Biochemist: An aspartate stands out on one helix of our target, a negative charge beside an oily patch of phenylalanine and leucine. The protein is large ribosomal RNA subunit accumulation protein YceD, from a Bacteroidales bacterium.

The target sequence is: MSTMIIPVKNTVKGSQSFDFKVDKGFLEEFGNDFVLDVDCDVHVDEEKKGSWIEVLCKIKGTVVVECDRCLDPLPIEVDQEQLLVVRFDSDPETVEEEDDNVLILPEDQTELDLGQTVYDFICLSIPIVKVHPEGQCNPEMMARLKELEPEETPERNVPFSGLKDLLNKTNKKH

The starting 74-residue minibinder is: NFRRRIIRLLIEKYEEEYEFLEELLESIKELLKKEDDDDDDDEVVEKLKRMKKRIEAHIEQAKRRLEILNRELS

Folding the sequences together gives this model.
């Protein structure tokens, strides 16, 4: 990936800013074919702090997916801000770094490709259950689905399982 | 380590997503089974069939991503 590259060595003098665009072509490079459209801006603030660099990445915009209920387009807002602390080591794979915002690069690396990082944060911004707010789905689809669903009350209590999945994750924590 | 944190977050997301999509797929299959009994070929049925195919593809993509991410984590 080569579209979201910033310098991280000799060319960093104090502070710099960079702007990138995320469009559908960017997502296609990562093999994402479930997103209908994307229009996000990436703003990167880079500040040299002696031997390390602080990279503040702001991603703002919209991702359009299919609603899981009605199939109509559903815009999802992306609004993320992430701080990366870039440090260098002659053998990065041997460094045990516990700080979860620190990225260790080889001493001879002069550029940082943010493409994968930006893609990953966009993916993390997309909710697992993707539905319009209540009442805003396609009314013809919702009416038809209501006519097709069984009217048995006890069986209908089970399957809107987003909360179930979240609860399962909490139980796995112990 | 930043990269490992992102990988762990993605694995968690794709695991939950896979479970949800499997449940959603089963719900759509039940709806489509009832439509076959009603012999209805309207626009809603076509949307459900398209949704089914896209969810099936999405499940396969989630499986592939999980394989890659688990390999990177190890």
């Amino acid at each position: 990936m080569s579209t979201m590259i910033i310098p991280v060595k000799n060319t960093v003098k104090g502070s710099q800013s960079f702007d990138f665009k995320v469009d559908k072509g960017f997502l296609e490079e990562f093999g994402n074919d479930f997103v209908l459209d994307v229009d996000c801006d990436v703003h990167v603030d880079e500040e040299k702090k002696g031997s390390w660099i602080e990279v503040l990445c702001k991603i703002k915009g919209t991702v359009v997916v299919e609603c899981d209920r009605c199939l109509d387009p559903l815009p999802i807002e992306v609004d993320q801000e992430q701080l990366l602390v870039v440090r260098f080591d002659s053998d990065p794979e041997t460094v045990e770094e516990e700080d979860d915002n620190v990225l260790i690069l080889p001493e001879d690396q002069t550029e940082l490709d943010l493409g994968q990082t930006v893609y990953d944060f966009i993916c993390l911004s997309i909710p697992i259950v993707k539905v319009h707010p209540e009442g805003q789905c396609n009314p013809e689809m919702m009416a038809r689905l209501k006519e097709l669903e069984p009217e048995e009350t006890p069986e209908r209590n089970v399957p809107f399982s987003g909360l179930k999945d979240l609860l399962n994750k909490t139980n796995k924590k112990h | 380590n930043f990269r490992r944190r992102i990988i762990r977050l993605l694995i968690e997301k794709y695991e939950e997503e896979y479970e949800f999509l499997e449940e959603l797929l089963e719900s759509i299959k039940e709806l489509l089974k009832k439509e076959d009994d009603d012999d209805d070929d309207d626009e809603v049925v076509e949307k459900l069939k398209r949704m089914k195919k896209r969810i099936e593809a999405h499940i396969e993509q989630a499986k592939r991503r999980l394989e890659i991410l688990n390999r990177e984590l190890s």

How do they meet?

Structural biologist: Every structure and binding outcome here is computed rather than measured. The binder's first helix crosses that aspartate, Asp120, and runs past target Leu124 and Ile128. Its second helix lies against target Phe34, Glu66 and Leu71.

Biochemist: That is our working design, then. Swaps are always in the binder, and the residues they touch are the target's. Take Arg5→Leu, Leu10→Met, Glu15→Asn and Leu48→Ile. Arg5 hydrogen-bonds to Asp100's backbone, Leu10 covers Asp120 and Leu124, Glu15 has no regular partner, and Leu48 meets Leu145. Would you estimate that binding strengthens, weakens or holds?

Structural biologist: It weakens greatly, by this estimate. Leu5 reaches Phe121 and Ile48 adds Leu148, but Met10 leaves Asp120. The binder shifts and its tip loses its backbone pairing with the target, which may outweigh the new packing.

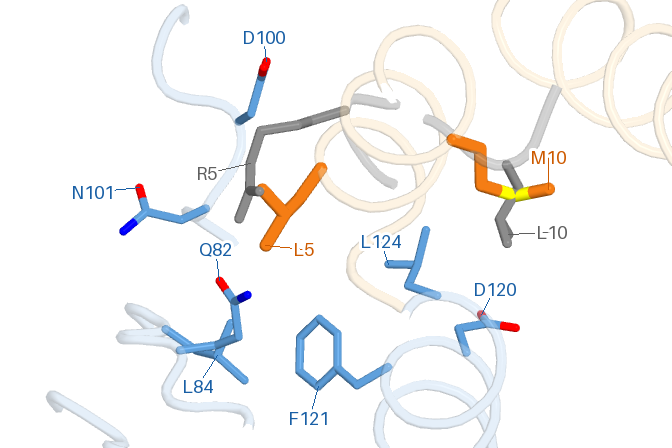
Arg5→Leu and Leu10→Met, with old side chains gray, new ones orange, and target residues including Asp100, Phe121 and Leu124 blue. Dashes in these pictures mark polar contacts in a single prediction; some don't hold up in repeat predictions, and the text doesn't count them.

Biochemist: Consider Phe2→Leu, Lys13→Ala and Lys47→Leu. Phe2 nestles among Leu84, Leu103 and Phe121, Lys13 bonds to Ile126's backbone, and Lys47 pairs with Asp72. True or false: binding changes very little.

Structural biologist: False; predicted binding deteriorates sharply, and no reliable pose emerges. Losing an aromatic anchor along with polar links could explain it.

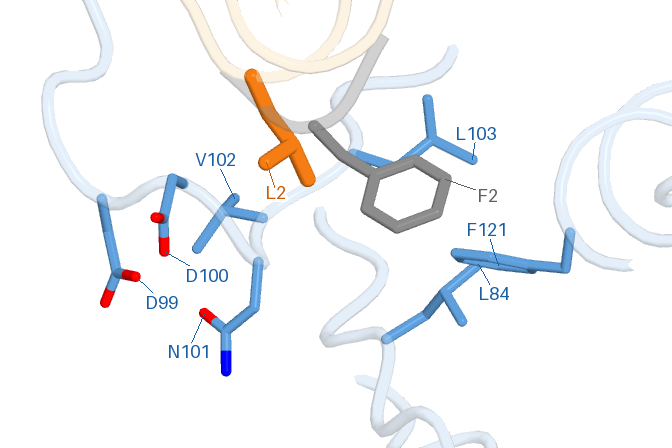
Phe2→Leu, overlaid on the earlier pose, near target Leu84, Leu103 and Phe121.

Biochemist: Are Asn1→Gln, Arg3→Leu, Glu17→Lys and Leu24→Ala an improvement or a liability? Asn1 pairs through its backbone with Glu97 and Asp99, Arg3 salt-bridges Asp120, Glu17 touches Ile128, and Leu24 touches Asp68.

Structural biologist: A serious predicted liability. The mutant's placement is uncertain, though leucine cannot keep the Asp120 salt bridge, which is one plausible cost.

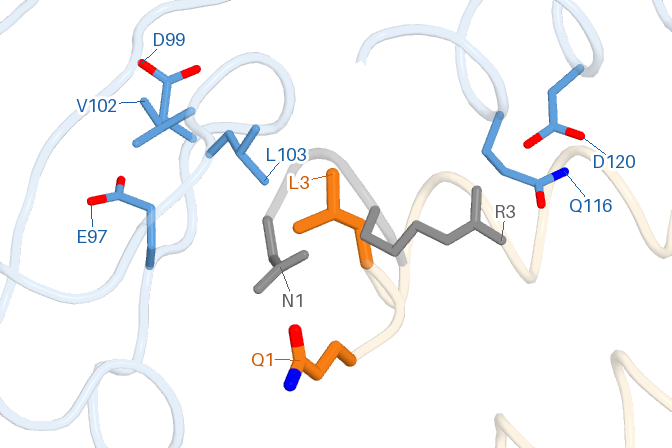
Asn1→Gln and Arg3→Leu, overlaid on the earlier pose, near target Glu97, Asp99 and Asp120.

Biochemist: What is your estimate for Phe2→Tyr, Arg5→Asn, Lys13→Met and Lys34→Val? The old residues hydrogen-bond to the backbone at Val102, Asp100, Ile126 and Leu148, respectively.

Structural biologist: Much weaker predicted binding. The pose shifts, Tyr2 bonds to Gln116, Thr117 and Asp120, Met13 loses Ile126, and Val34 only grazes Leu148. Asn5 still bonds to Asp100. Tyrosine's hydroxyl may suit the oily pocket poorly, but its effect isn't isolated.

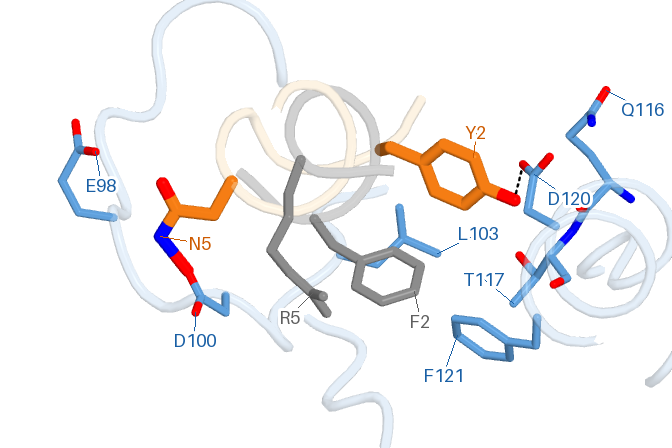
Fragment of the interface showing Phe2→Tyr and Arg5→Asn with target Asp100, Gln116, Thr117 and Asp120.

Biochemist: Take Lys13→Arg, Glu16→Asp, Glu23→Phe and Lys34→Ile. The lysines hold Ile126 and Leu148, Glu16 touches Ile128, and Glu23 lacks a partner. True or false: little changes.

Structural biologist: True, as modelled. Arg13 bonds to the backbone of Cys123 and Ile126, apparently filling lysine's role. Asp16 pairs with Lys173 and Phe23 meets Leu166, while Ile34 barely reaches Leu148. With no net gain, the working design stays.

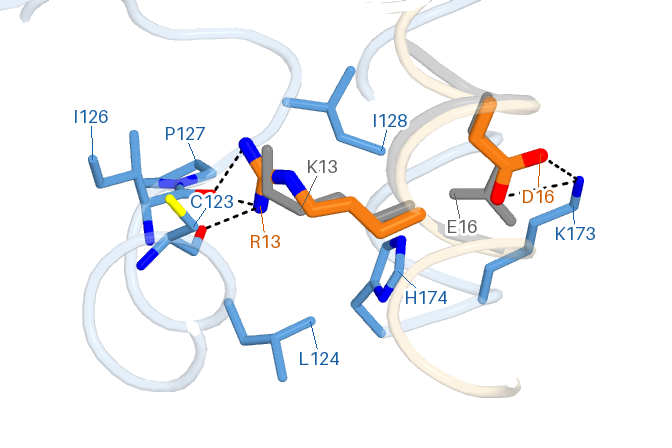
Lys13→Arg and Glu16→Asp with target Cys123, Ile126, Ile128 and Lys173.

Biochemist: Do Glu16→Asn, Glu17→Trp, Lys47→Tyr and Met51→Asn help or hurt? Both glutamates rest on Ile128, while Lys47 and Met51, on the second helix, contact Leu71.

Structural biologist: They hurt predicted binding badly. No dependable pose forms, so contacts can't tell us which swap is responsible.

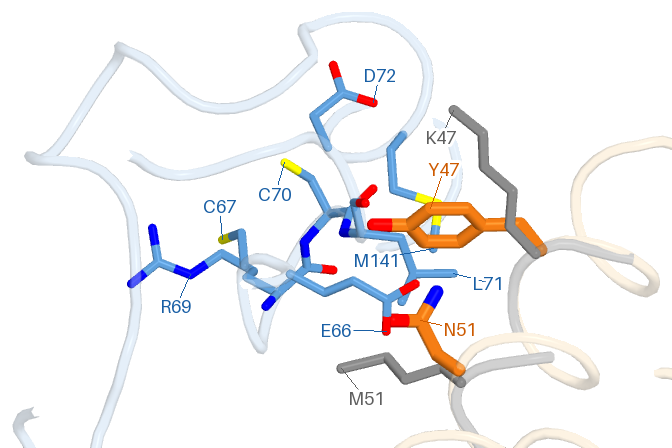
Lys47→Tyr and Met51→Asn, overlaid on the earlier pose, near target Leu71 and Asp72.

Biochemist: Would Phe20→Tyr, Glu23→Asp and Arg54→His strengthen, weaken or preserve binding? Phe20 lies against Asp68, Ile128 and Val129, Glu23 is free, and Arg54 salt-bridges Glu66.

Structural biologist: Strengthen it, by this estimate, so this mutant becomes the working design. Tyr20 keeps Ile128 and Val129 and hydrogen-bonds to Asp68. His54 bonds to Glu66 and Asp68 and leans on Leu71, while Asp23 stays free. Rings that both pack and donate hydrogen bonds plausibly suit this partly oily, partly acidic surface, though neither earns sole credit.

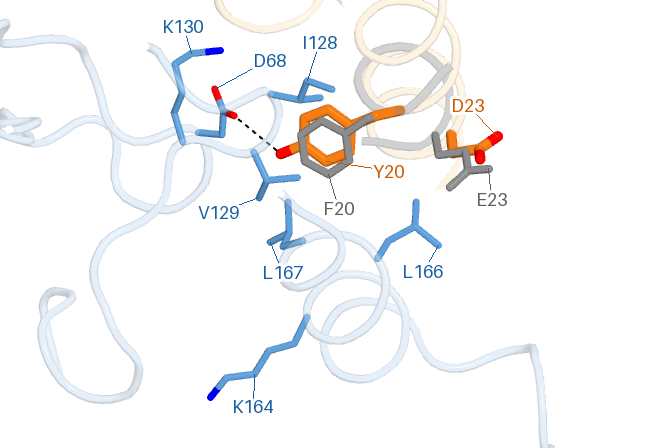
Phe20→Tyr and Glu23→Asp with target Asp68, Ile128 and Val129.

Biochemist: Now Leu31→Ala, Ala57→Pro and Arg64→Pro. In this working design Ala57 touches Phe34, and the others make no lasting contact. True or false: binding hardly moves.

Structural biologist: False; computed binding deteriorates. The binder shifts, Ala31 meets Leu148, and Pro57 loses Phe34. Proline lacks the backbone hydrogen that helices rely on, so these swaps may distort the second helix.

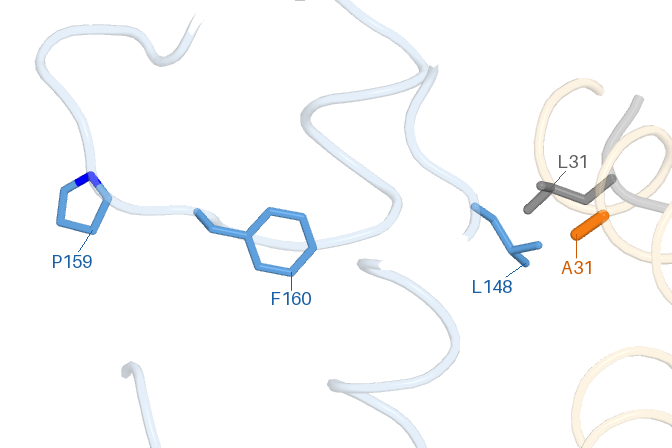
Leu31→Ala with target Leu148, Pro159 and Phe160.

Biochemist: Are Leu10→Arg, Asp23→Gln and Ser27→Gln an asset or a liability? Only Leu10 has steady partners, Asp120 and Leu124.

Structural biologist: A large predicted liability. Yet Arg10 keeps both partners and salt-bridges Asp120, Gln23 is free, and Gln27 brushes Leu148. The contacts don't explain the drop.

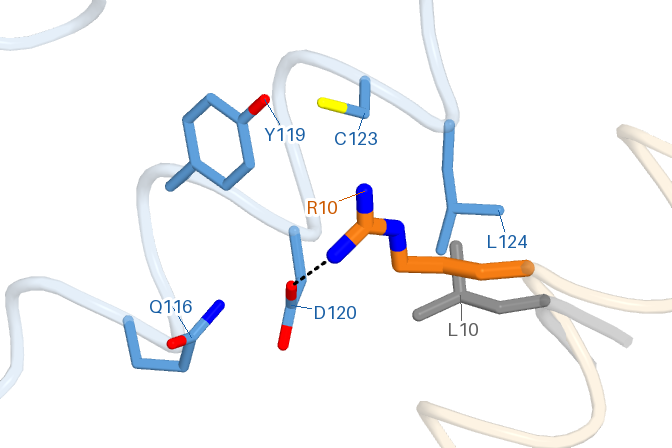
Leu10→Arg with target Asp120, Cys123 and Leu124.

Biochemist: Your estimate for Arg5→Lys, Glu16→Asn and Lys34→Arg? Arg5 now salt-bridges Asp100, Glu16 touches Ile128, and Lys34 bonds to Leu148's backbone.

Structural biologist: Binding is about preserved, by this estimate, and the working design stands. The pose shifts and Asn16 and Arg34 only skim the target, but Lys5 keeps the salt bridge. Either positive side chain seems to serve there.

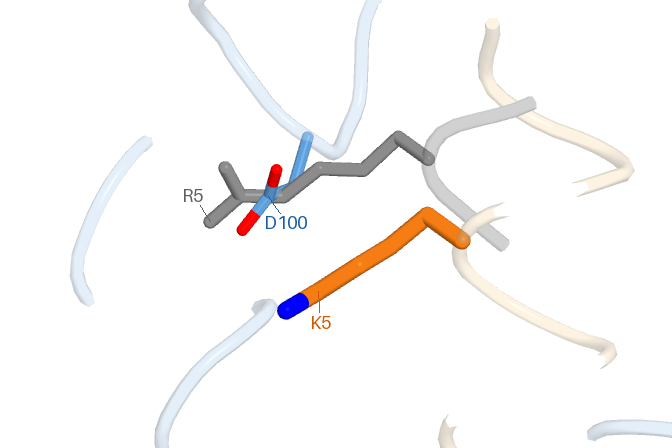
Arg5→Lys with target Asp100.

Biochemist: Consider Ile6→Lys, Lys13→Phe, Asp41→Tyr and His58→Ile. Ile6 rests on Asp120, Lys13 bonds to Cys123 and Ile126, Asp41 in the connecting loop grazes Arg144, and His58 meets Phe34. True or false: these make little difference.

Structural biologist: False; expected binding falls steeply, with no trustworthy pose. Among several possible causes, phenylalanine cannot supply lysine's hydrogen bonds.

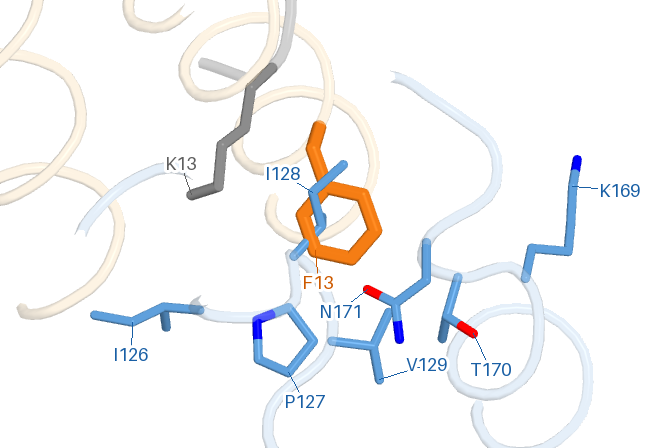
Lys13→Phe, overlaid on the earlier pose, near target Ile126 and Ile128.

Biochemist: Do Phe2→Tyr, Ile6→Lys, Tyr20→Met and Leu24→Met improve binding or impair it? Phe2 sits by Leu84 and Phe121, Ile6 touches Asp120, Tyr20 bonds to Asp68, and Leu24 brushes that aspartate.

Structural biologist: They impair it severely in the prediction, leaving the pose unresolved. Removing Tyr20's ring and hydroxyl while making positions 2 and 6 more polar may disturb separate anchors at once.

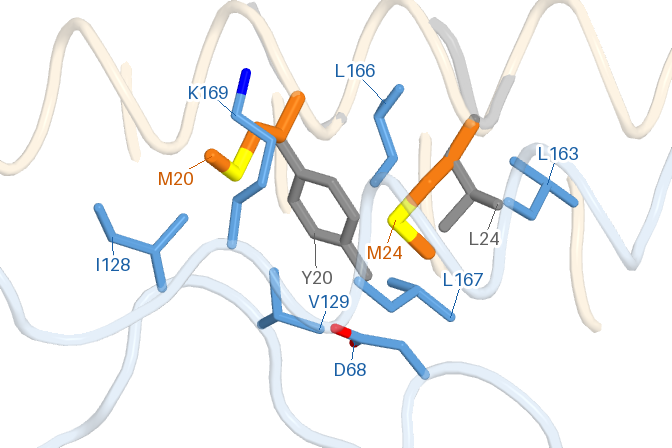
Tyr20→Met and Leu24→Met, overlaid on the earlier pose, near target Asp68, Ile128 and Val129.

Biochemist: Would Asn1→Ser, Leu31→Met, Glu43→Asp and Gln61→Glu strengthen, weaken or preserve binding? Asn1 pairs with Glu97's backbone, Gln61 touches Phe34, and the others lack steady partners.

Structural biologist: Strengthen it, by this estimate, and this becomes the working design. Met31 settles against Arg144, Leu145 and Leu148, perhaps because its longer, flexible chain reaches that helix more easily. Ser1 makes only light contact, Asp43 is free, and Glu61 keeps Phe34. Elsewhere, binder Glu12 and Lys13 gain target Phe160 while Tyr20 loses its Asp68 bond, so the cause may be distributed.

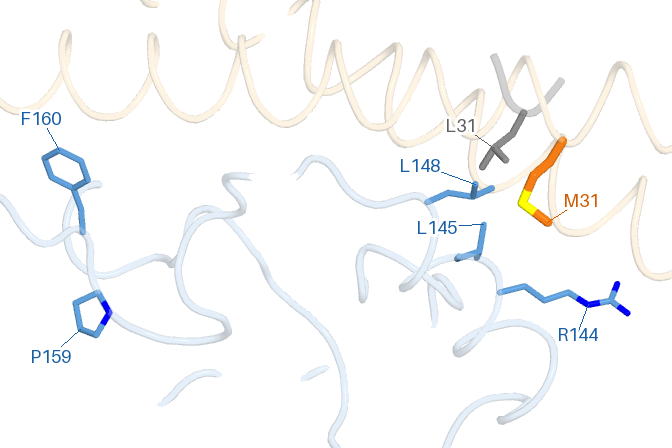
Leu31→Met with target Arg144, Leu145 and Leu148.

Biochemist: Take Glu17→Ile, His54→Lys, Arg64→Lys and Arg65→Gly. Glu17 touches Ile128, His54 bonds to Glu66 and Asp68, and the arginines skim the loop around Asn32. True or false: binding stays much the same.

Structural biologist: False; modelled binding is far poorer, and the binder cannot be placed reliably. Lysine may not reproduce histidine's bonding geometry, and glycine may loosen the helix.

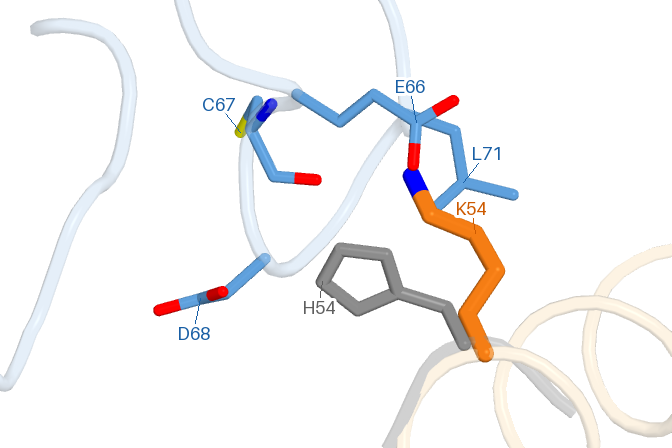
His54→Lys, overlaid on the earlier pose, near target Glu66, Asp68 and Leu71.

Biochemist: Are Arg3→Asp, Arg5→Asp, Leu24→Ile and Val44→Glu a benefit or a liability? The arginines pair with Asp120 and Asp100, Leu24 grazes Arg69 and Pro150, and Val44 brushes Met141.

Structural biologist: A major predicted liability, with no convincing pose. Aspartates would face aspartates where salt bridges stood, so repulsion is a likely contributor.

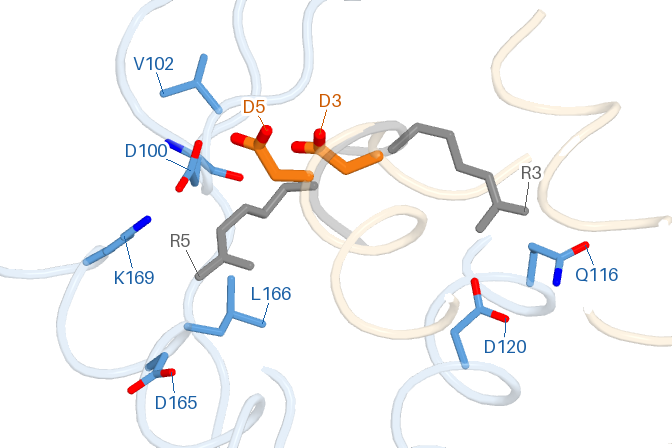
Arg5→Asp and Arg3→Asp, overlaid on the earlier pose, near target Asp100 and Asp120.

Biochemist: Which design comes out best overall?

Structural biologist: The one carrying Phe20→Tyr, Glu23→Asp and Arg54→His, plus Asn1→Ser, Leu31→Met, Glu43→Asp and Gln61→Glu. It is predicted to bind better than the start, with a confidently modelled interface.

Its sequence is: SFRRRIIRLLIEKYEEEYEYLEDLLESIKEMLKKEDDDDDDDDVVEKLKRMKKHIEAHIEEAKRRLEILNRELS

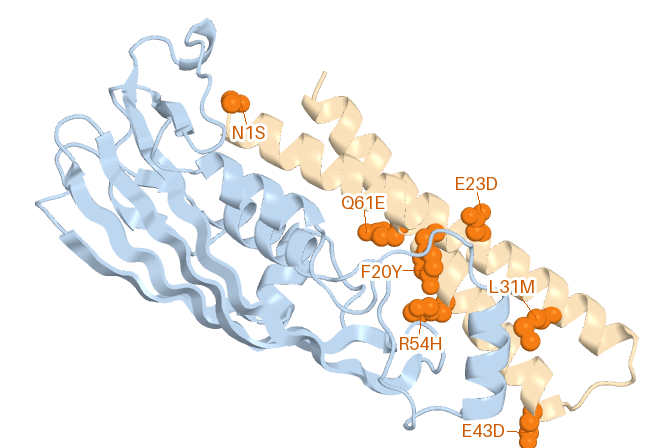
The final complex, with the target pale blue, the binder pale orange, and side chains that differ from the start as orange spheres.

Biochemist: So what does this target want from a binder?

Structural biologist: The swaps come in groups, so each preference is an inference. Along the binder's first helix, the predictions favor Phe2 in the target's Leu84 and Phe121 pocket, positive charges at 3 and 5 facing Asp120 and Asp100, and branched, oily Ile6 and Leu10 against the Asp120 helix. They favor lysine or arginine at 13 to bond with the target backbone, and Glu17 and Tyr20 against target Ile128, with the tyrosine finally bonding to target Arg69.

Farther along, they favor binder Met31 against the target's Leu145 helix and His54 bridging target Glu66 and Asp68, while binder positions 57, 58 and 61 cover target Phe34. Positions 16 and 34 appear more forgiving. The predictions argue against acids at 3 and 5, leucine or tyrosine at 2, positive charges at 6 and 10, nonpolar side chains at 13, and proline or glycine within the second helix.